Notes on a minibinder for a bacterial sorting domain

The most distinctive feature of this site is a lysine on an exposed strand, flanked by a second lysine and lying close to a phenylalanine, so charge and grease sit side by side. The target is a secretion system C-terminal sorting domain-containing protein from Bacteria, and the binder is a 67-residue helical minibinder. Structures and binding effects alike are computed here, best read as reasonable guesses from a prediction model; nothing is measured.

Target sequence: MDVEDHNTIENGYYLEDPYPNPFNPVTTIKYDLPKSGFVEVIVYDILGRKIKSLVNEYKYAGSYEVNFDASNLSSGVYFYQLKTQTFVQTKKMVLVR
Starting binder sequence: MKRTIDELEAELTRVGDRMMDILQQEGLLEEMPATMPEESKSPEYARLVKRYKALAAELEQAEREAQ

The two are predicted to dock like this:
């Protein structure tokens, strides 16, 4: 018997797959915050190099979205990471130019 | 002889997926703000980094030539 919610939000935090994916050149990243706090959403290339900080601020609990515009980037695999004081999750996305 | 943009993209994605799998197996994905590639202990990962860089350069060149 599993008491944990296997395929859903961890303690109310949720980082969605980006839509569209693959994308060209814009995709939307949605996330849910169950509690207020400082939030970072950062895009990295697959080699760990920081590409862009999409969110770097205090936010109240709620549901959010942010657009990522990759017009100046090469096709490839990129990571995006939602990071708070108590939650970190990393997902990938594919740019197809 | 030349690989298409689609073929290069598919290879990049496959290599990137394997790199991500290795980092996940090592527990390194949560360390993303750090220099993630240098923290891997896998010889396979080091080889994949070189391959990814070469593929990315080839794809970038192919995209420039097509535009």
């Amino acid at each position: 018997m599993d008491v944990e919610d296997h395929n859903t939000i961890e303690n109310g935090y949720y980082l969605e797959d980006p839509y569209p994916n693959p994308f060209n050149p814009v995709t939307t990243i949605k996330y849910d915050l169950p509690k207020s706090g400082f939030v970072e959403v950062i895009v990295y290339d697959i080699l760990g190099r920081k590409i862009k900080s999409l969110v770097n601020e205090y936010k109240y609990a709620g549901s959010y979205e942010v657009n990522f515009d990759a017009s100046n980037l090469s096709s490839g695999v990129y990571f995006y990471q939602l990071k708070t004081q108590t939650f970190v999750q990393t997902k990938k996305m594919v740019l197809v130019r | 002889m030349k690989r298409t943009i689609d073929e290069l993209e598919a290879e990049l994605t496959r290599v990137g997926d394997r790199m991500m799998d290795i980092l996940q197996q090592e527990g390194l994905l949560e360390e993303m703000p750090a220099t993630m590639p240098e923290e891997s202990k896998s010889p396979e990962y080091a080889r994949l980094v070189k391959r990814y860089k070469a593929l990315a350069a080839e794809l970038e060149q192919a995209e420039r030539e097509a535009q």

The lysine is the target's K92, its neighbor is K91, and the phenylalanine is F79. In the starting design, binder D17 on helix 1 forms a salt bridge with K92, while binder M20 covers F79 and both lysines. Further along, the target offers a greasy loop at I46 and L47, met by helices 2 and 3 of the binder, and a polar edge around S75 and R97. The starting design is the first reference.

The first candidate carries T to D at position 13 and P to I at position 37. T13, on helix 1, only grazes the target's V77 and V94; P37, on helix 2, rests against the target's L47. If both substitutions are applied to the binder, predicted binding goes up by a large margin, and the candidate becomes the reference. D13 now forms a salt bridge with K92, adds a hydrogen bond to it through its own backbone, and lies against V94. I37 keeps L47. The likely gain is a negative charge facing a positive one, though the pair is not separated here.

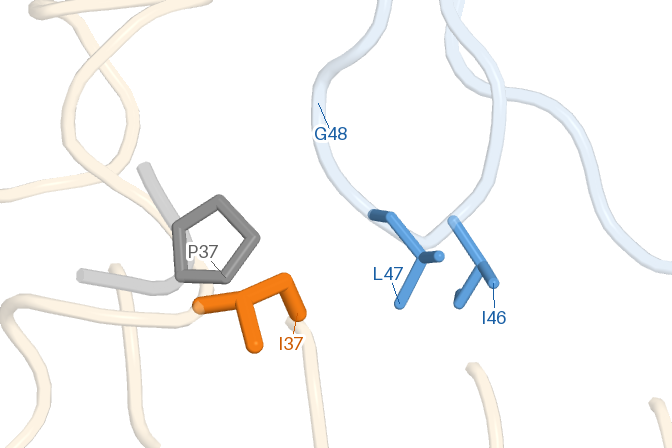
P to I at position 37 of the binder, near I46, L47 and G48 of the target; the old side chain is gray, the new one orange and the target's residues blue. Only one of the repeated predictions is pictured each time, with dashes for its possible hydrogen bonds; some don't hold up in repeat predictions, and the text doesn't count them.

The next candidate has D to T at position 13 and I to Y at position 37. In the reference, D13 holds K92 and touches V94, while I37 covers L47. D to T at 13 with I to Y at 37: a much worse binder, by prediction. The model settles on no reliable placement, so there are no new contacts to read. Threonine carries no charge to offer K92, which may be part of the loss; tyrosine at 37 may matter too. The reference is unchanged.

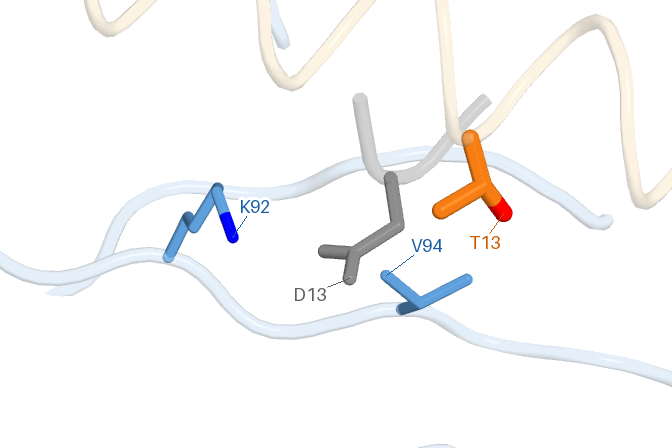
D to T at position 13 of the binder, with K92 and V94 of the target.

Now M to I at position 20 and L to K at position 29. M20, on helix 1, covers the target's F79, K91 and K92; L29, in the loop after that helix, lies against T90. The predicted effect of this pair on binding is strongly negative, and the reference stays. I20 keeps its three partners and adds T90, but K29 finds no lasting contact, and the neighboring E30 loses the target's V88. A plausible reason is that lysine puts a positive charge near a strand already rich in lysine.

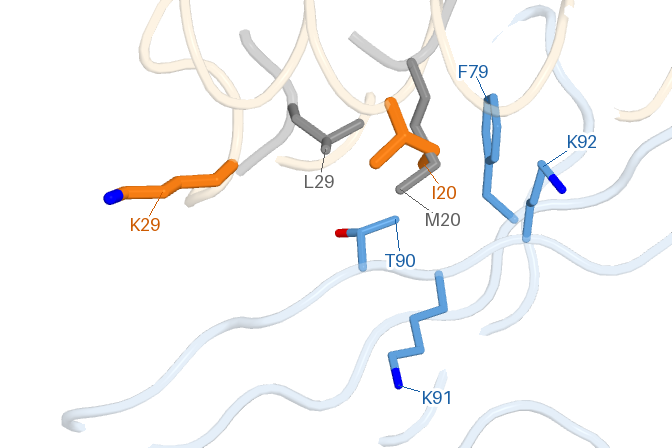
M to I at position 20 and L to K at position 29 of the binder, with F79, T90, K91 and K92 of the target.

L to Y at position 29 comes next, together with L to I at position 59. L29 again starts against T90, and L59, on helix 3, against the target's S75. The two substitutions, applied to this binder, yield a far looser binder of the target in the model's estimate, and they are not kept. The predicted pose is too uncertain to interpret. Tyrosine is bulkier than leucine and may not fit at 29, but the contacts cannot say which change does the harm.

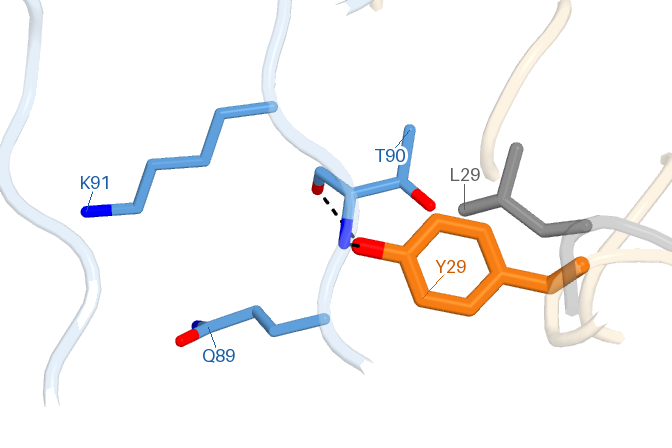
L to Y at position 29 of the binder, shown with Q89, T90 and K91 of the target.

The following candidate combines E to K at position 9, L to I at position 29 and M to F at position 32. E9, on helix 1, rests on the target's P22 and V96; L29 covers T90; M32, in the loop, covers F79 and T90. If these three are applied to the binder, binding is expected to go down sharply, so the reference holds. No dependable arrangement emerges. With three changes at once and no contacts to compare, the cause stays open.

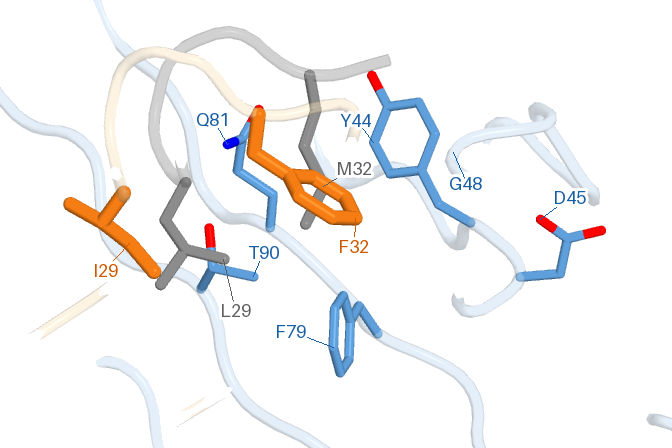
M to F at position 32 and L to I at position 29 of the binder, among Y44, D45, G48, F79, Q81 and T90 of the target.

Next, D to E at position 17, L to I at position 59 and E to R at position 60. D17 holds K92 by a salt bridge, L59 touches S75, and E60, also on helix 3, hydrogen-bonds to the target's S74. D to E at 17 with the two helix 3 changes: a much worse binder, as modelled. The reference remains, and the new interface cannot be read with confidence. Glutamate keeps the charge but is longer, so reach may count at 17; the other two edits could equally be responsible.

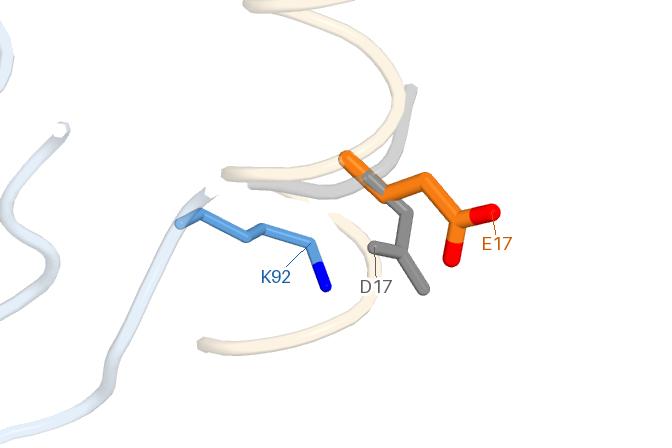
D to E at position 17 of the binder, facing K92 of the target.

This candidate has Y to F at position 52 and E to Q at position 63, both on helix 3. Y52 rests on the target's I46 and V77 and its side chain hydrogen-bonds to the backbone of V77. E63 hydrogen-bonds to S75 and to the backbone of R97, and lies against R97. The predicted effect on binding is strongly negative, leaving the reference in place. F52 keeps its greasy contacts and adds G76 but loses the hydrogen bond. Q63 keeps both of its own yet no longer lies against R97. The missing hydroxyl is a likely cost, and the lost negative charge near an arginine may be another.

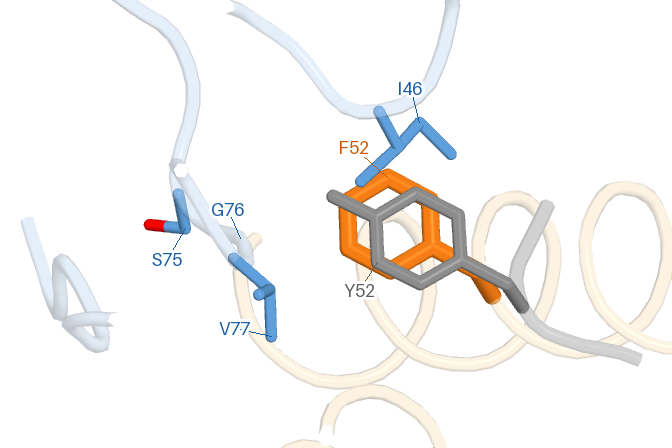
Y to F at position 52 of the binder, with I46, S75, G76 and V77 of the target.

D to E at position 6, D to V at position 13 and E to A at position 30 go in together. D6 has no lasting target contact, D13 grips K92 and touches V94, and E30 rests on V88. Applied to this binder, the three yield a looser binder of the target, according to the prediction, and the reference stands. V13 keeps V94 but gives up both links to K92, a likely cause of the loss. A30 keeps V88 and gains a hydrogen bond from its backbone to the target's Q81.

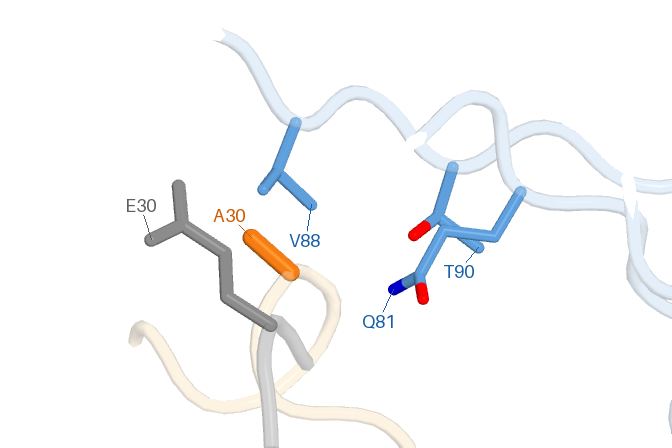
E to A at position 30 of the binder, beside Q81, V88 and T90 of the target.

Next come E to L at position 9 and L to F at position 12. E9 touches P22 and V96, while L12, one residue before D13, only brushes V77. If both changes are made, predicted binding goes down a great deal, and neither is carried forward. Yet L9 keeps both of its partners, and F12 lies more firmly on V77 and adds G76. Only D13's contact with V94 disappears. The contacts do not account for so large a drop.

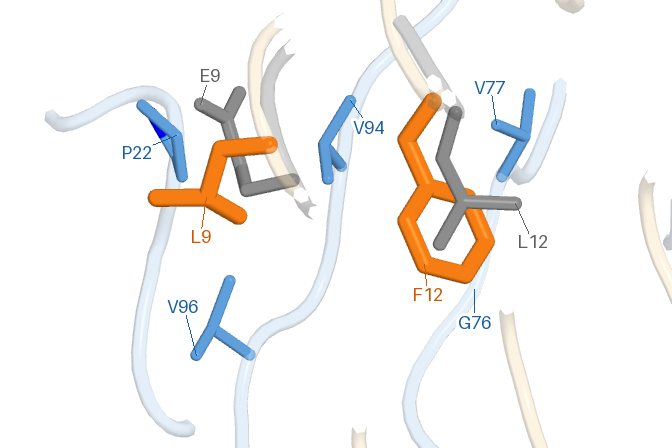
E to L at position 9 and L to F at position 12 of the binder, with P22, G76, V77, V94 and V96 of the target.

Now E to N at position 9 and L to I at position 59. E9 starts on P22 and V96, L59 on S75. E to N at 9 with L to I at 59: a worse binder, by prediction, and the reference is retained. N9 holds V96 but drops P22, and I59 only skims S75. E63 also loses its hydrogen bond to the backbone of R97, although L12 picks up G76. Thinner contact along this edge is the likely reason, with the two edits unseparated.

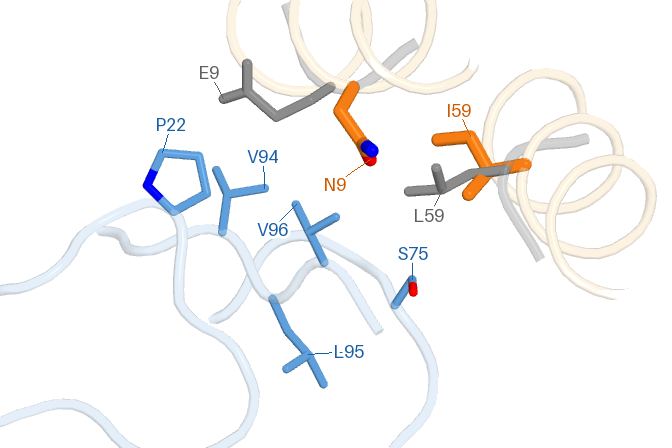
E to N at position 9 and L to I at position 59 of the binder, near P22, S75, V94, L95 and V96 of the target.

The loop is altered by M to S at position 32 and P to M at position 33. M32 lies on F79 and T90; P33 lies on the target's Y44 and G48. The predicted effect on binding is neutral, and the reference is not replaced. S32 loses its lasting contact, but M33 now reaches F79 and T90 while keeping Y44. One methionine probably stands in for the other, since both offer a long, greasy side chain.

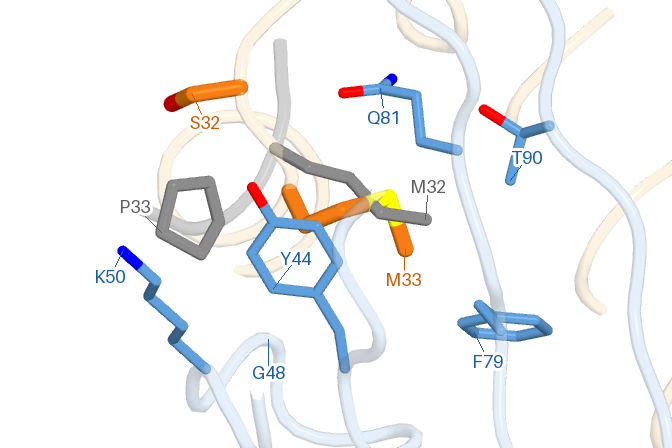
P to M at position 33 and M to S at position 32 of the binder, surrounded by Y44, G48, K50, F79, Q81 and T90 of the target.

D to E at position 13 is paired with L to E at position 29. D13 grips K92 and L29 covers T90. The pair, applied to this binder, yields a far looser binder of the target in the computed ranking, so the reference stays. The model gives no trustworthy pose. Glutamate preserves the charge at 13 with a longer side chain, whereas at 29 it replaces grease with charge; the second change looks the more drastic, but the two are not tested apart.

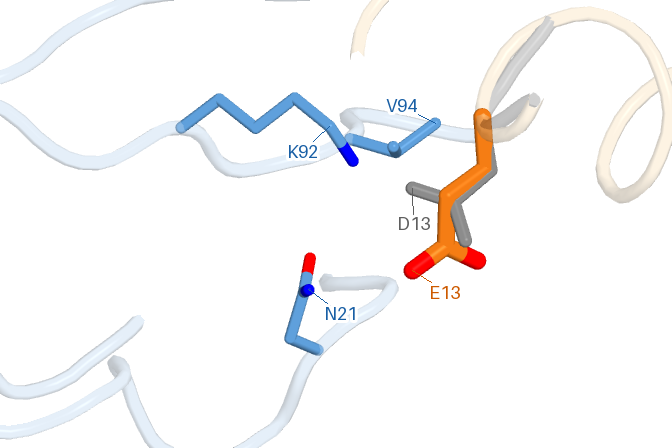
D to E at position 13, with the variant laid onto the earlier design's pose, beside N21, K92 and V94 of the target.

E to D at position 9 and L to F at position 59 follow. E9 rests on P22 and V96, and L59 on S75. If they are applied to the binder, binding is predicted to go down by a wide margin, and the reference is kept. Again no clear placement results. Aspartate is shorter than glutamate and phenylalanine bulkier than leucine, so either could disturb the fit, but the contacts do not decide it.

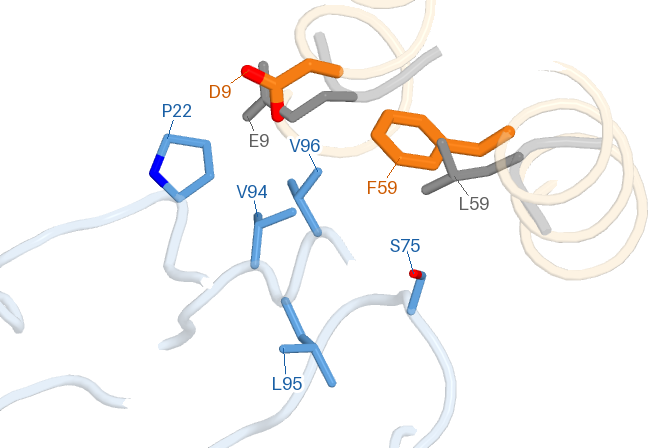
E to D at position 9 and L to F at position 59 of the binder, with P22, S75, V94, L95 and V96 of the target.

Here E to A at position 9 joins E to A at position 30. E9 touches P22 and V96, and E30 touches V88. Two glutamates to alanine: a better binder, by prediction, and the new reference. A9 only skims V94 and V96, while A30 trades V88 for a hydrogen bond from its backbone to Q81. P33 loses Y44. Contact is mostly reduced, so the list explains little; removing charge from beside greasy target residues may help.

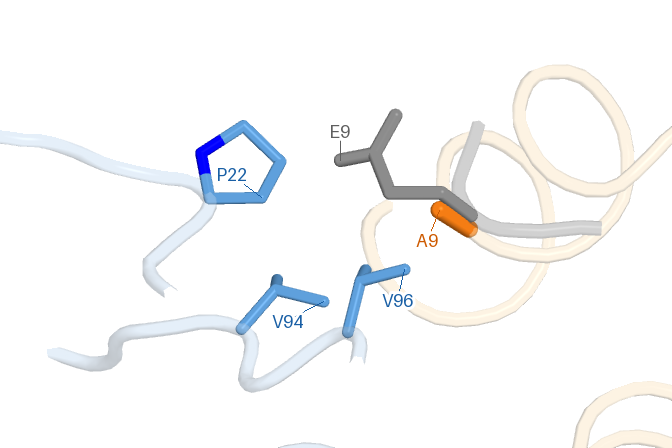
E to A at position 9 of the binder, close to P22, V94 and V96 of the target.

With the new reference, M to F at position 20, M to D at position 32 and K to R at position 50 are tried. M20 covers F79, K91 and K92, M32 covers Y44 and F79, and K50 on helix 3 touches nothing steadily. The predicted effect on binding is strongly negative; the reference is unchanged. F20 gains T90 but loses K92, D32 merely grazes Y44 and Q81, and R50 stays without a partner. D13 also loses its backbone hydrogen bond to K92. Charge in place of grease at 32 is a likely cost.

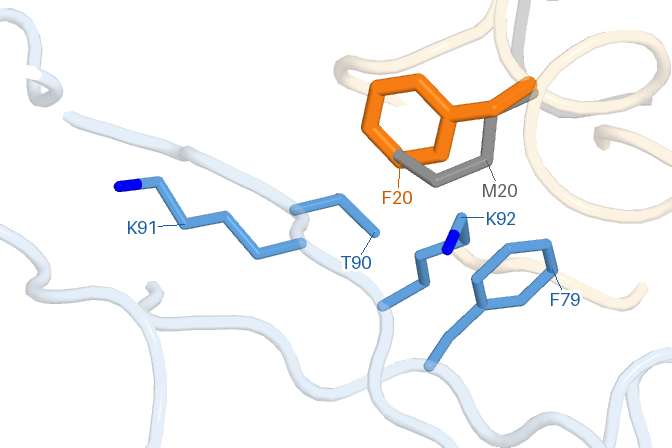
M to F at position 20 of the binder, with F79, T90, K91 and K92 of the target.

The same M to F at position 20 and M to D at position 32 are now made with K50 left alone. The old contacts are as before: M20 on F79, K91 and K92, M32 on Y44 and F79. This pair yields a looser binder of the target, the model predicts, though the drop is less severe than with R50 present. The reference holds. F20 keeps all its partners and adds T90, while D32 only brushes Y44, which again points to lost grease at 32. Why arginine at 50 should add harm is not visible in its contacts.

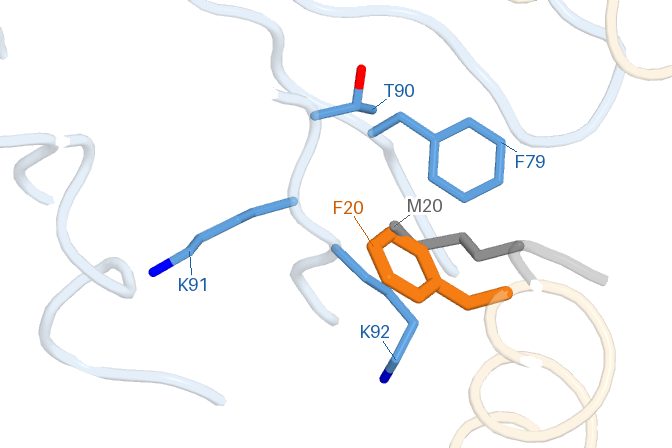
M to F at position 20 of the binder with K50 kept, near F79, T90, K91 and K92 of the target.

Next are A to R at position 9 and D to G at position 17. A9 skims V94 and V96; D17 holds K92 by its salt bridge. If both are applied, binding is expected to go down heavily, and the reference remains. R9 does gain contact, resting on V96 and hydrogen-bonding to the backbone of R97. G17, however, has no side chain to bridge K92 and hardly meets it. That lost charge pair is the likely main cost, though R9 also adds positive charge near R97.

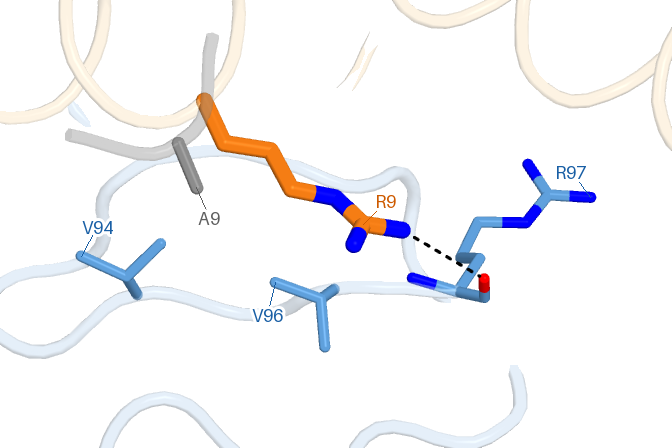
A to R at position 9 of the binder, with V94, V96 and R97 of the target.

Three substitutions follow: E to M at position 11, M to E at position 36 and V to I at position 49. E11 and M36 have no steady target contact, while V49, on helix 3, rests on L47. E to M, M to E and V to I: a better binder, by prediction, and it becomes the reference. I49 still covers L47, with a slightly larger greasy side chain that may fill the space better. M11 and E36 remain without target contacts, so any part they play is not explained. Elsewhere, L23 gains F79, Y45 gains a hydrogen bond to the backbone of I46, and E63 gains V96.

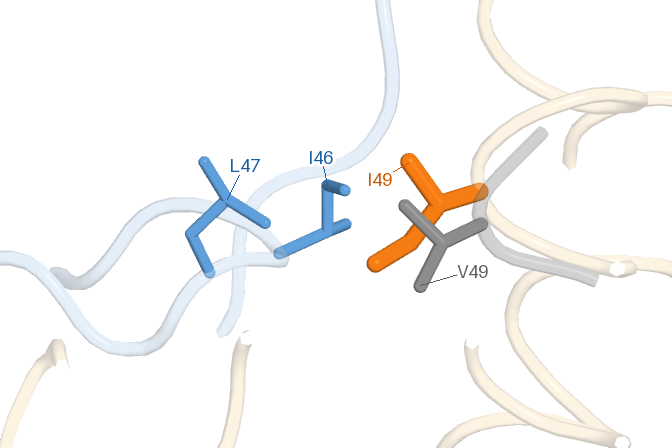
V to I at position 49 of the binder, against I46 and L47 of the target.

The last candidate has E to W at position 38 and E to R at position 60. E38, on helix 2, rests on L47, and E60 only brushes S74. The predicted effect on binding is neutral, and the reference is kept, with E38 and E60 intact. W38 spreads over Y44, G48 and F79 and pairs backbone to backbone with L47; R60 hydrogen-bonds to the backbone of S75. Against that, L23 and M32 both lose F79, and Y45 loses its bond to I46. The gains and losses probably offset.

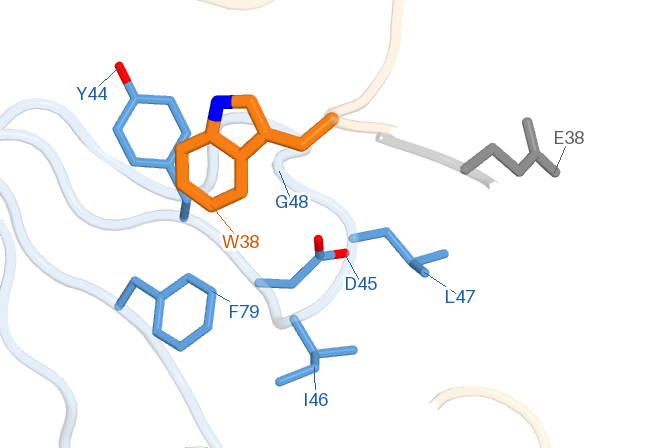
E to W at position 38, with the old binder laid onto the new pose, among Y44, D45, I46, L47, G48 and F79 of the target.

The overall best is therefore the reference set by M11, E36 and I49, which also carries D13, I37, A9 and A30. Its predicted binding is far better than that of the starting design, and its modelled interface is confident.

Final binder sequence: MKRTIDELAAMLDRVGDRMMDILQQEGLLAEMPATEIEESKSPEYARLIKRYKALAAELEQAEREAQ

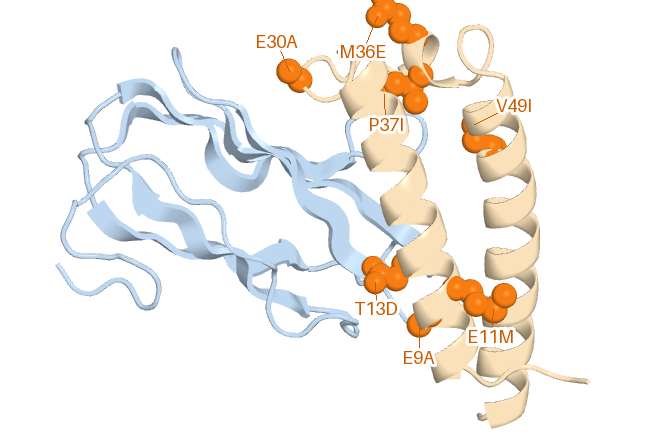
The whole final complex, with the target pale blue, the binder pale orange, and side chains that differ from the start shown as orange spheres.

What this target wants, so far as the predictions go, is negative charge at K92 and grease around it. They favor aspartate at binder positions 13 and 17; every replacement tried there, including glutamate, comes with a loss, though always alongside other edits. Methionine at 20 and leucine at 29 are favored over all the alternatives tried, with the same caution. Position 32 seems to need grease reaching F79, unless a methionine at 33 supplies it; aspartate at 32 is best avoided.

Toward the I46 and L47 loop, the predictions favor isoleucine at 37 and 49 and tyrosine at 52, whose hydroxyl seems worth keeping. At the S75 and R97 edge they favor leucine at 59 and glutamate at 63. Small alanines at 9 and 30 suit the best design, while larger or charged residues at 9 accompany losses. More contact is not a reliable guide by itself: several candidates gain contacts and are still predicted to bind no better, or worse.